# Fitting a minibinder to an exposed strand of a clostridial cupin

An exposed β-strand poses a double chemical problem. Its backbone offers hydrogen bonds only to a partner in close alignment, while its side chains, here a mixture of greasy, acidic and basic groups, each need suitable company to repay the loss of surrounding water. The target in this case was a cupin type-2 domain-containing protein from Clostridia, and the binder was an 83-residue miniprotein. Every structure and binding outcome described here was computed rather than measured.

Target sequence: MLVKDIRECSYFAAEDGSILCELLHPLREGGKIALQCSIAHARIPAGKSTIPHKLQESAEVYYILEGEGVLHVDKEIVNVKPGRAVYVPPGAVQYLENTGDGELSFLCIVDPMWTAEQDRGQTQEGRMRHKHGAA

Starting binder: RLRPADLSLDEFLEWIRRVNRRLGPGRANPLVKRAVERFARKHDIDPDELPPVVYTYTNPRGETYENTLFVRNGEVDLRGRLR

Backbone model:
């Protein structure tokens, strides 16, 4: 059994103002799990949005824990709110806008697991992630 | 001055369009949710029976969306597409 807790997670601040941690990632768990997806916990301050990006070969599911927002997927938009899951297909350009008055808190479930190689449109956020991970 | 719950149905739907065009997608939701609850209570109707509200919104970058606001399970919801 493997237990992960967001209160013990190593968060880093992205250039777009989002705050993200890798909660569960198969390549970091020493082969103890049979999952092929990764799970990150992310937070976006009020009035902020994530930077547009795409994952070349992975799908991503957004699952909202707290707050409200508008998720952009290519040319489409949809409300997100607590308990809502949104499937984003591989290659779709995506970003999440916090439209609420408080923090937007959500899970990013990436299948197959997230890797830097497939995350297109990388910014200083990608470099910051490598810096924090390499430090 | 105008209380949305006192409007006719057609006037109420138009009020929803105006508020969403002014504030933008998603940002109007708390105001619309409160108004829908009061309108539905005053008129003794199910909030889920309100017709979907279609409107266009042009963001600060000049991009125009065709959006639909609707009520499902007593909650305000939104879908849209860039034209």
């Amino acid at each position: 059994m493997l237990v992960k807790d967001i209160r013990e997670c190593s968060y880093f601040a992205a250039e777009d103002g989002s705050i993200l941690c890798e909660l569960l990632h198969p390549l970091r768990e020493g082969g103890k799990i049979a999952l092929q997806c990764s799970i990150a916990h992310a937070r976006i301050p009020a009035g902020k949005s994530t930077i547009p990006h795409k994952l070349q070969e992975s799908a991503e599911v957004y699952y909202i824990l707290e707050g409200e927002g508008v998720l952009h997927v290519d040319k489409e938009i949809v409300n997100v709110k607590p308990g809502r899951a949104v499937y984003v297909p591989p290659g779709a350009v995506q970003y999440l806008e916090n439209t609420g008055d408080g923090e937007l808190s959500f899970l990013c479930i990436v299948d197959p697991m997230w890797t830097a190689e497939q995350d297109r449109g990388q910014t200083q956020e990608g470099r910051m992630r490598h810096k924090h991970g390499a430090a | 001055r105008l209380r949305p719950a006192d409007l006719s149905l057609d006037e109420f739907l138009e009020w929803i369009r105006r508020v969403n065009r002014r504030l933008g997608p998603g940002r109007a939701n708390p105001l619309v949710k409160r108004a829908v609850e009061r309108f539905a209570r005053k008129h003794d109707i199910d909030p889920d029976e309100l017709p979907p509200v279609v409107y266009t919104y042009t963001n600060p970058r000049g991009e125009t969306y065709e959006n639909t606001l609707f009520v499902r399970n007593g909650e305000v919801d939104l879908r849209g597409r860039l034209r």

In the starting model, the binder's third strand ran alongside target residues Lys75 to Lys81, with its second helix, second strand and a loop also touching the target. Each step applied one or more changes to the parent sequence, meaning the best design up to that point.

## The second helix and the third strand

The first step combined Arg27→Met, Arg61→Lys and Gly80→Glu. In the binder's second helix, Arg27 formed a salt bridge with target Glu97 and leaned on target Thr99. Loop residue Arg61 grazed target Tyr95, and Gly80, in the third strand, shared a backbone hydrogen bond with target Ile77. For this variant, the predicted strength of binding shrank sharply. No reliable bound arrangement emerged. A lost salt bridge or a crowded strand could have been responsible, but the effects could not be separated.

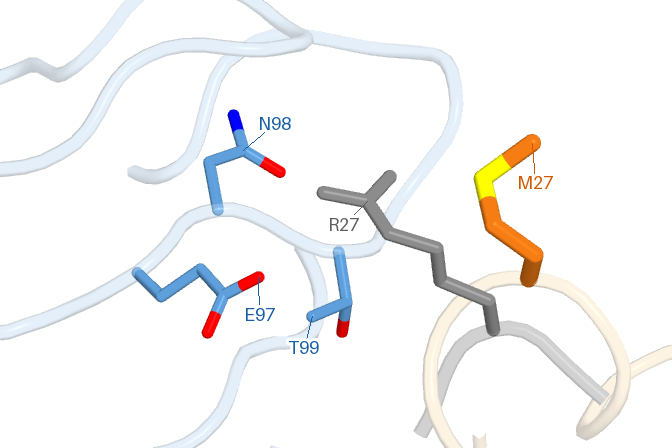
Arg27→Met near target Glu97, Asn98 and Thr99, with the old side chain in gray, the new one in orange and target residues in blue. These views use one predicted model apiece and draw its polar contacts as dashes; the text counts only contacts that most of the models share.

Next came Glu75→Tyr, Leu78→Lys and Gly80→Lys, all in the third strand. Glu75 lay at the fringe of target Lys81, Leu78 rested against target Asn79 and bonded to it through the backbone, and Gly80 paired with target Ile77. Against the target, these changes made for a much worse predicted binder. The model could not settle on a complex, perhaps because charged lysines suited the nonpolar surface around target Ile77 poorly.

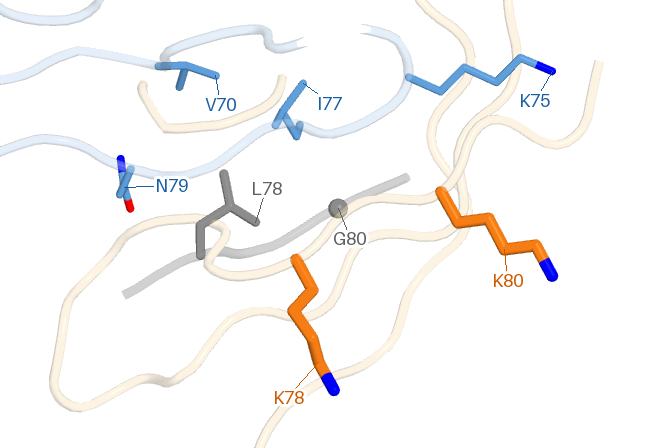
Leu78→Lys and Gly80→Lys with target Val70, Lys75, Ile77 and Asn79.

Glu75→Arg, made alone, reversed the charge of the binder residue that brushed target Lys81. In this binder, the change greatly reduced predicted binding. The variant had no dependable placement on the target. Repulsion from the lysine was a plausible cause, since charges interact even without close contact.

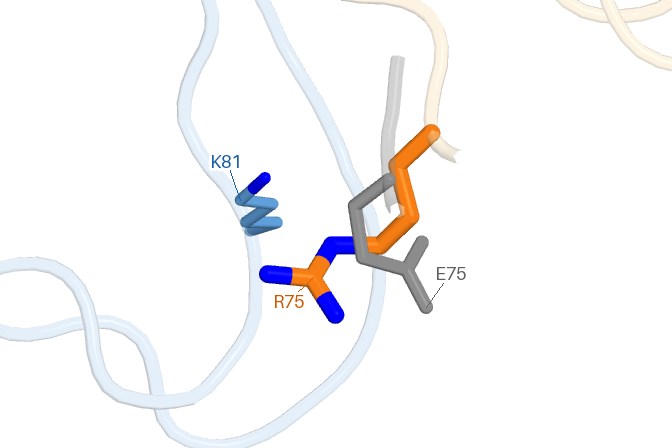
Glu75→Arg beside target Lys81.

Glu75→Val replaced the same glutamate, near target Lys81, with an uncharged residue that generally suits strands. The substitution was predicted to reduce affinity for the target severely. Again the complex was uncertain. Added repulsion could not explain valine's result, so the simpler inference for both single changes was that the negative charge itself mattered.

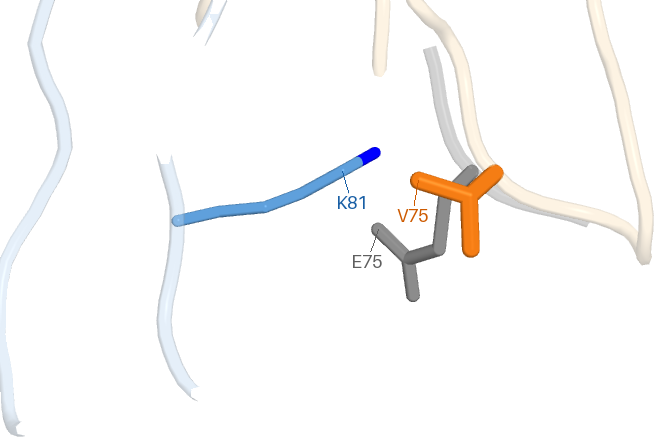
Glu75→Val beside target Lys81.

Another step joined Arg27→Pro, Arg61→Lys and Tyr65→Pro. Arg27 had engaged target Glu97 and Thr99, Arg61 had skimmed target Tyr95, and Tyr65, in the second strand, had lain against target Ile77. For this variant, the computed strength of binding fell steeply. No convincing complex was found. Proline lacks a backbone NH and restricts the chain's shape, so it may have disturbed the helix, the strand or both.

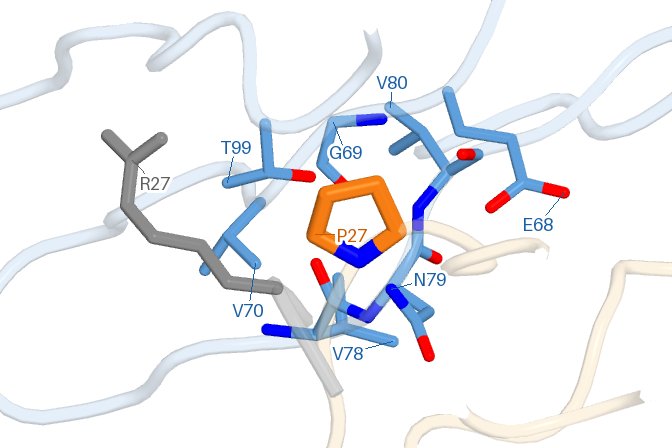
Arg27→Pro with target Glu68, Val70, Asn79 and Thr99 among its surroundings.

Asp77→Gly removed the third-strand side chain that formed a salt bridge with target Arg84. The change made for a far worse binder in the prediction. Its position on the target became unclear. Glycine probably cost both the charge pairing and some of the stiffness that kept the strand aligned.

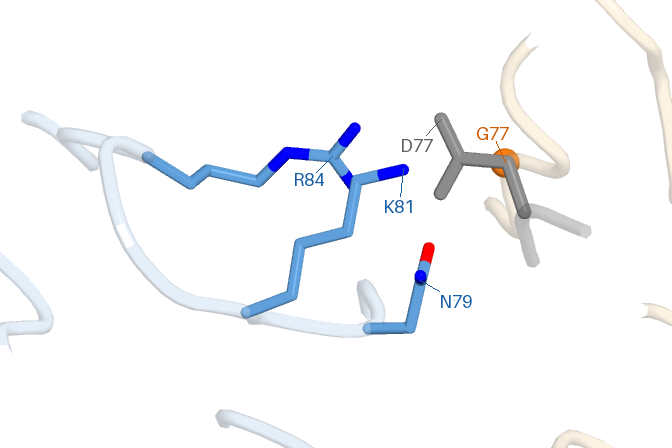
Asp77→Gly with target Asn79, Lys81 and Arg84.

Arg27→His altered only the helix residue that paired with target Glu97 and touched target Thr99. In this binder, the change boosted predicted binding, and the variant became the parent sequence. His27 hydrogen-bonded to the glutamate and still rested on the threonine. A compact ring may have served these partners while giving up less freedom of motion than a long arginine. A salt bridge is not automatically the best answer to an exposed charge.

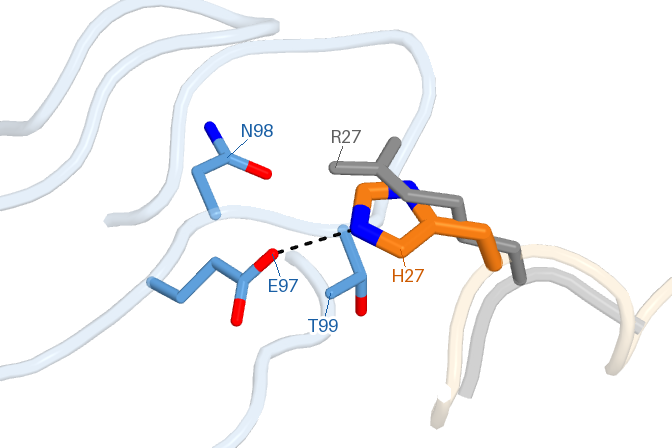
Arg27→His with target Glu97, Asn98 and Thr99.

## Around target Ile77 and Lys81

With His27 carried forward, Pro25→Phe changed a loop residue that sat against target Ile77. The substitution reduced modelled affinity for the target. Phe25 leaned on target Asn79 instead, and the binder shifted. Binder Tyr65 reached target His72, and binder Glu75 and Asp77 formed salt bridges with target Lys81. However, His27 let go of target Glu97 and Thr99, and binder Asn29 lost its hydrogen bond to target Asn79. The gains apparently did not repay the loss of the helix contacts.

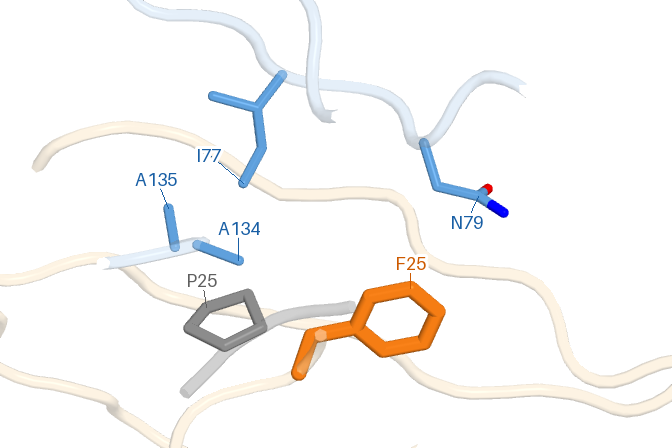
Pro25→Phe with target Ile77, Asn79, Ala134 and Ala135.

Val76→Gln replaced a third-strand residue whose backbone hydrogen-bonded to target Lys81. For this variant, the expected strength of binding shrank greatly. Gln76 only skirted target Asn79 and Lys81, and binder Asn29 lost its bond to target Asn79. Binder Gly26 gained a backbone hydrogen bond to target Thr99, while binder Arg79 approached the like-charged target Arg84. Valine may have helped to position the backbone, which would explain why a side-chain change broke a main-chain contact.

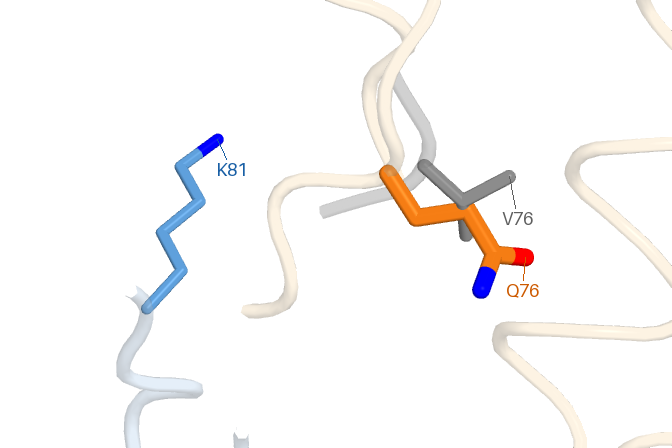
Val76→Gln beside target Lys81.

His27→Asn, Val76→Met and Gly80→Pro then came together. The histidine had contacted target Glu97 and Thr99, while the valine and glycine backbones had bonded to target Lys81 and Ile77, respectively. Against the target, the combination made for a much poorer predicted binder. No trustworthy arrangement remained. Proline's poor fit to strand pairing made it a suspect, though the other changes could have contributed.

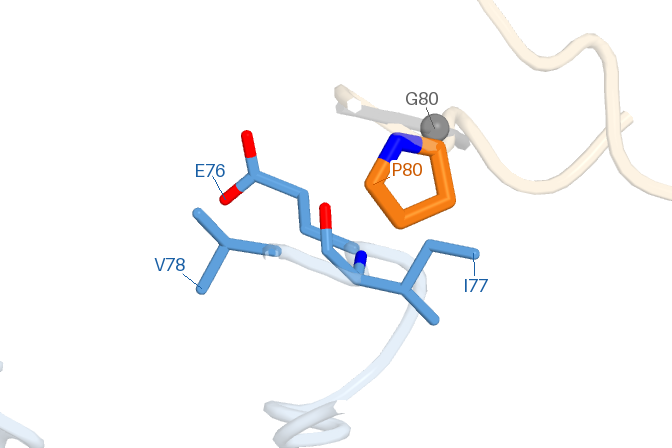
Gly80→Pro with target Glu76, Ile77 and Val78.

The following step made Arg61→Glu, Asn67→Ile and Arg79→Ala. Arg61 had been in marginal contact with target Tyr95, as had second-strand Asn67 with target Ile77, and Arg79 had rested on target Val78. Together the changes boosted predicted binding, and all three joined His27 in the parent sequence.

Ile67 now pressed against target Ile77, Glu61 had no consistent partner, and Ala79 only brushed target Ile77 and Val78. Binder Leu78 also settled onto target Ile77, and binder Asp77 onto target Lys81, although binder Arg72 came near the positive target Arg84. Fuller nonpolar cover of the target's isoleucine was a reasonable explanation, but no single change could take the credit.

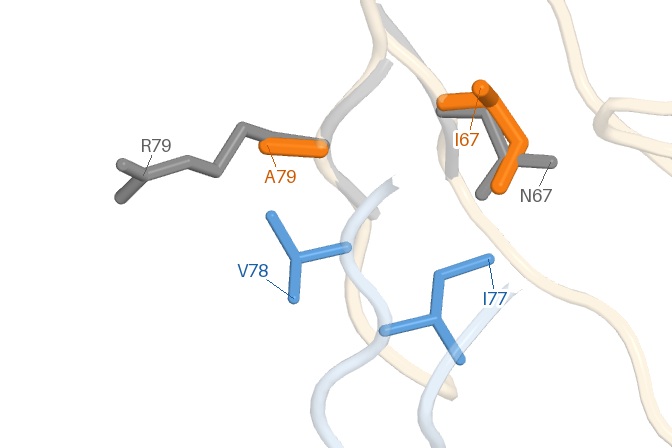
Arg79→Ala and Asn67→Ile with target Ile77 and Val78.

## Along the paired strands

From this parent sequence came Gly26→Ala, Asp77→Ser and Ala79→Arg. Loop residue Gly26 lay just within reach of target Val70, Asn79 and Thr99. Asp77 touched target Lys81 and paired with target Arg84, while Ala79 grazed target Ile77 and Val78. The substitutions sharply reduced computed affinity for the target. The binder could not be placed with confidence. Losing the aspartate's charge was a likely contributor, given the earlier result with Asp77→Gly.

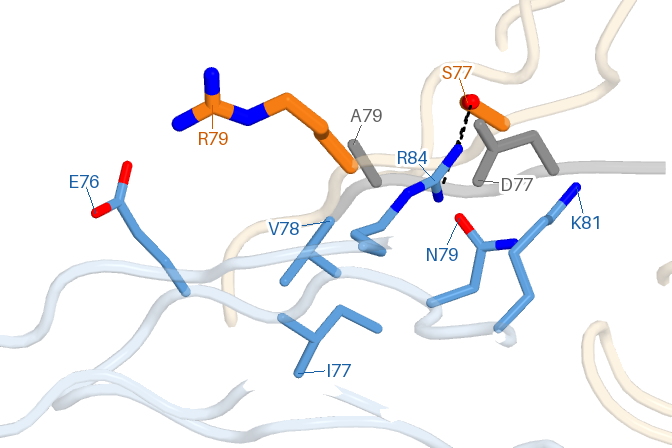
Asp77→Ser and Ala79→Arg with target Glu76, Val78, Lys81 and Arg84 among their neighbors.

Val76→Ile, Asp77→Ser and Leu78→Val rewrote a continuous stretch of the strand. Val76 had bonded to target Lys81, Asp77 had met target Lys81 and Arg84, and Leu78 had spanned target Ile77, Val78 and Asn79. For this variant, predicted binding strength dropped a long way. The Ile76 backbone bonded to target Asn79 instead, and Ser77 scarcely reached target Arg84. Val78 kept its hydrogen bonds and packing with target Asn79 alone, while binder Asn29 lost its bond to that residue. Binder Arg72 moved clear of target Arg84, but that relief seemingly counted for less than the missing salt bridge and thinner packing.

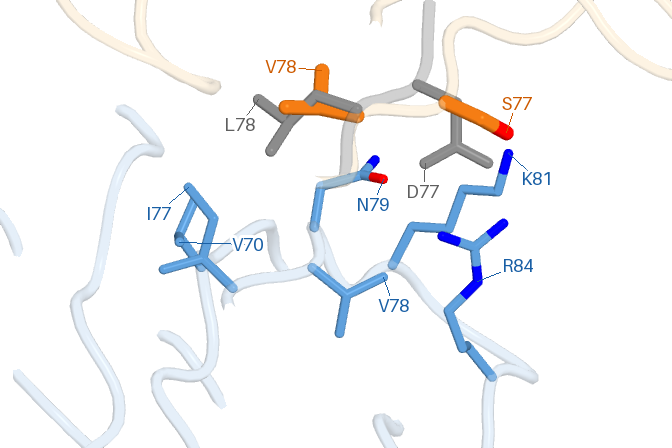
Leu78→Val and Asp77→Ser with target Val70, Ile77, Val78, Asn79, Lys81 and Arg84.

Asn29→His, Asp77→Leu and Gly80→Leu changed, respectively, the helix residue bonded to target Asn79, the partner of target Arg84, and the glycine paired with target Ile77. The result was predicted to be a far weaker binder. It had no well-defined bound position. Leucine could not replace a charge pair and may have crowded the glycine's site, while the histidine's role remained unknown.

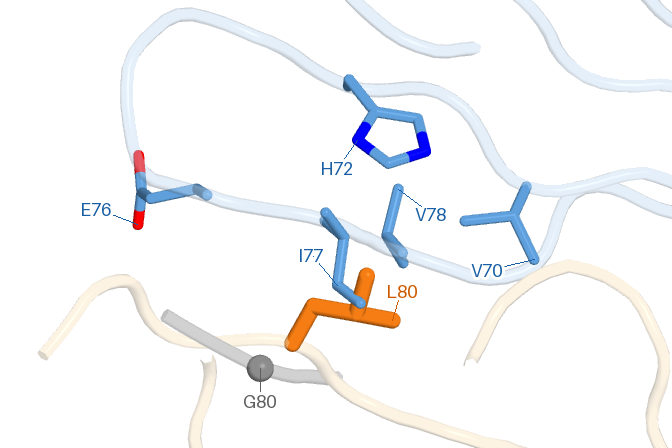
Gly80→Leu with target Val70, His72, Glu76, Ile77 and Val78.

Arg81→Leu replaced a third-strand residue that lay along target Lys75 and formed a salt bridge with target Glu76. In this binder, the change strongly reduced modelled binding. Leu81 still touched the lysine, but the salt bridge was gone. Farther away, binder Val76 and Asp77 lost their contacts with target Lys81, and binder Asn29 its bond to target Asn79. The charge pair may therefore have helped align the whole strand.

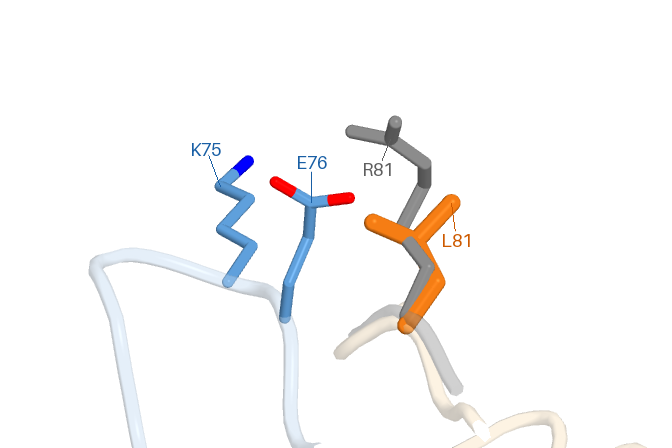
Arg81→Leu with target Lys75 and Glu76.

Leu78→Phe enlarged the residue that covered target Ile77, Val78 and Asn79. The substitution was roughly neutral with respect to predicted affinity, and the parent sequence kept leucine. Phe78 retained backbone pairing with target Asn79 and rested on that residue and target Val70, while binder Asn29 gained a hydrogen bond to target Glu68. The new contacts appeared to offset those given up, suggesting room for more than one large nonpolar shape.

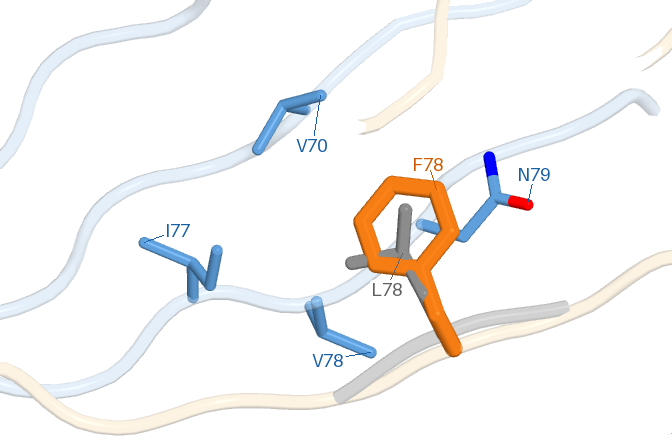
Leu78→Phe with target Val70, Ile77, Val78 and Asn79.

Leu78→Ser, Ala79→Val and Gly80→Arg altered the middle of the pairing. Leu78 had lain across target residues 77 to 79, Ala79 had lightly touched target Ile77 and Val78, and Gly80 had bonded to the backbone of target Ile77. For this variant, the expected strength of binding shrank drastically. No credible complex resulted. Lost nonpolar packing and a bulky charge in place of glycine were both possible causes.

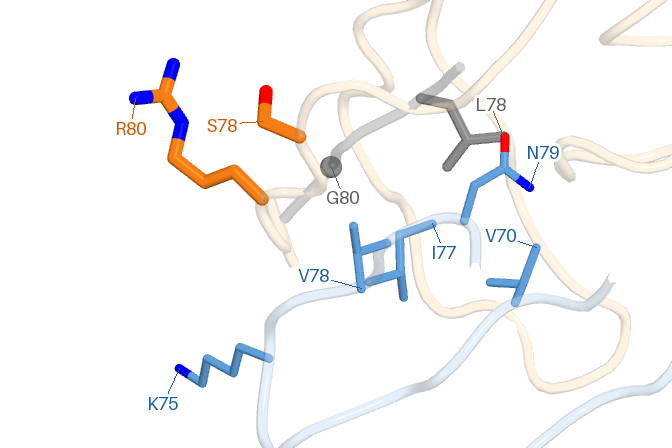
Leu78→Ser and Gly80→Arg with target Val70, Lys75, Ile77, Val78 and Asn79.

## The interface as a whole

The best design carried Arg27→His, Arg61→Glu, Asn67→Ile and Arg79→Ala. It was predicted to bind better than the starting binder, and its interface was modelled with confidence.

Final binder: RLRPADLSLDEFLEWIRRVNRRLGPGHANPLVKRAVERFARKHDIDPDELPPVVYTYTNPEGETYEITLFVRNGEVDLAGRLR

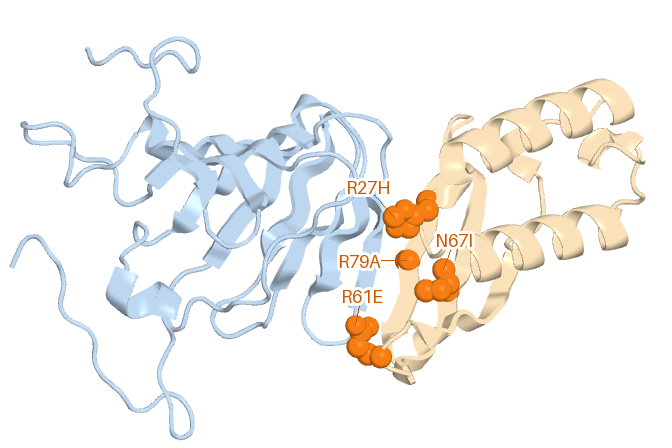
The whole final complex, with the target in pale blue, the binder in pale orange and the side chains that differ from the start as orange spheres.

The predictions favored a binder strand whose residues 78, 80 and 82 paired with the backbone of target Asn79, Ile77 and Lys75. Complementary charges flanked this pairing, with binder Asp77 facing target Arg84, binder Arg81 facing target Glu76, and binder Glu75 near target Lys81. Valine suited binder position 76, and position 78 accepted either leucine or phenylalanine. Glycine was the safest choice at position 80, although it was only ever replaced alongside other changes.

Beyond the strand, the favored design surrounded target Ile77 with the nonpolar surfaces of Pro25, Tyr65 and Ile67. Its helix offered compact hydrogen-bonding side chains, His27 to target Glu97 and Asn29 to target Asn79. Binder Glu61, Ile67 and Ala79 were supported only as a group. The predictions argued against removing the binder's charges at 75, 77 or 81, or placing phenylalanine at 25 or glutamine at 76. With less certainty, they also discouraged small or polar residues at 78 and new prolines in the contacting helix and strands.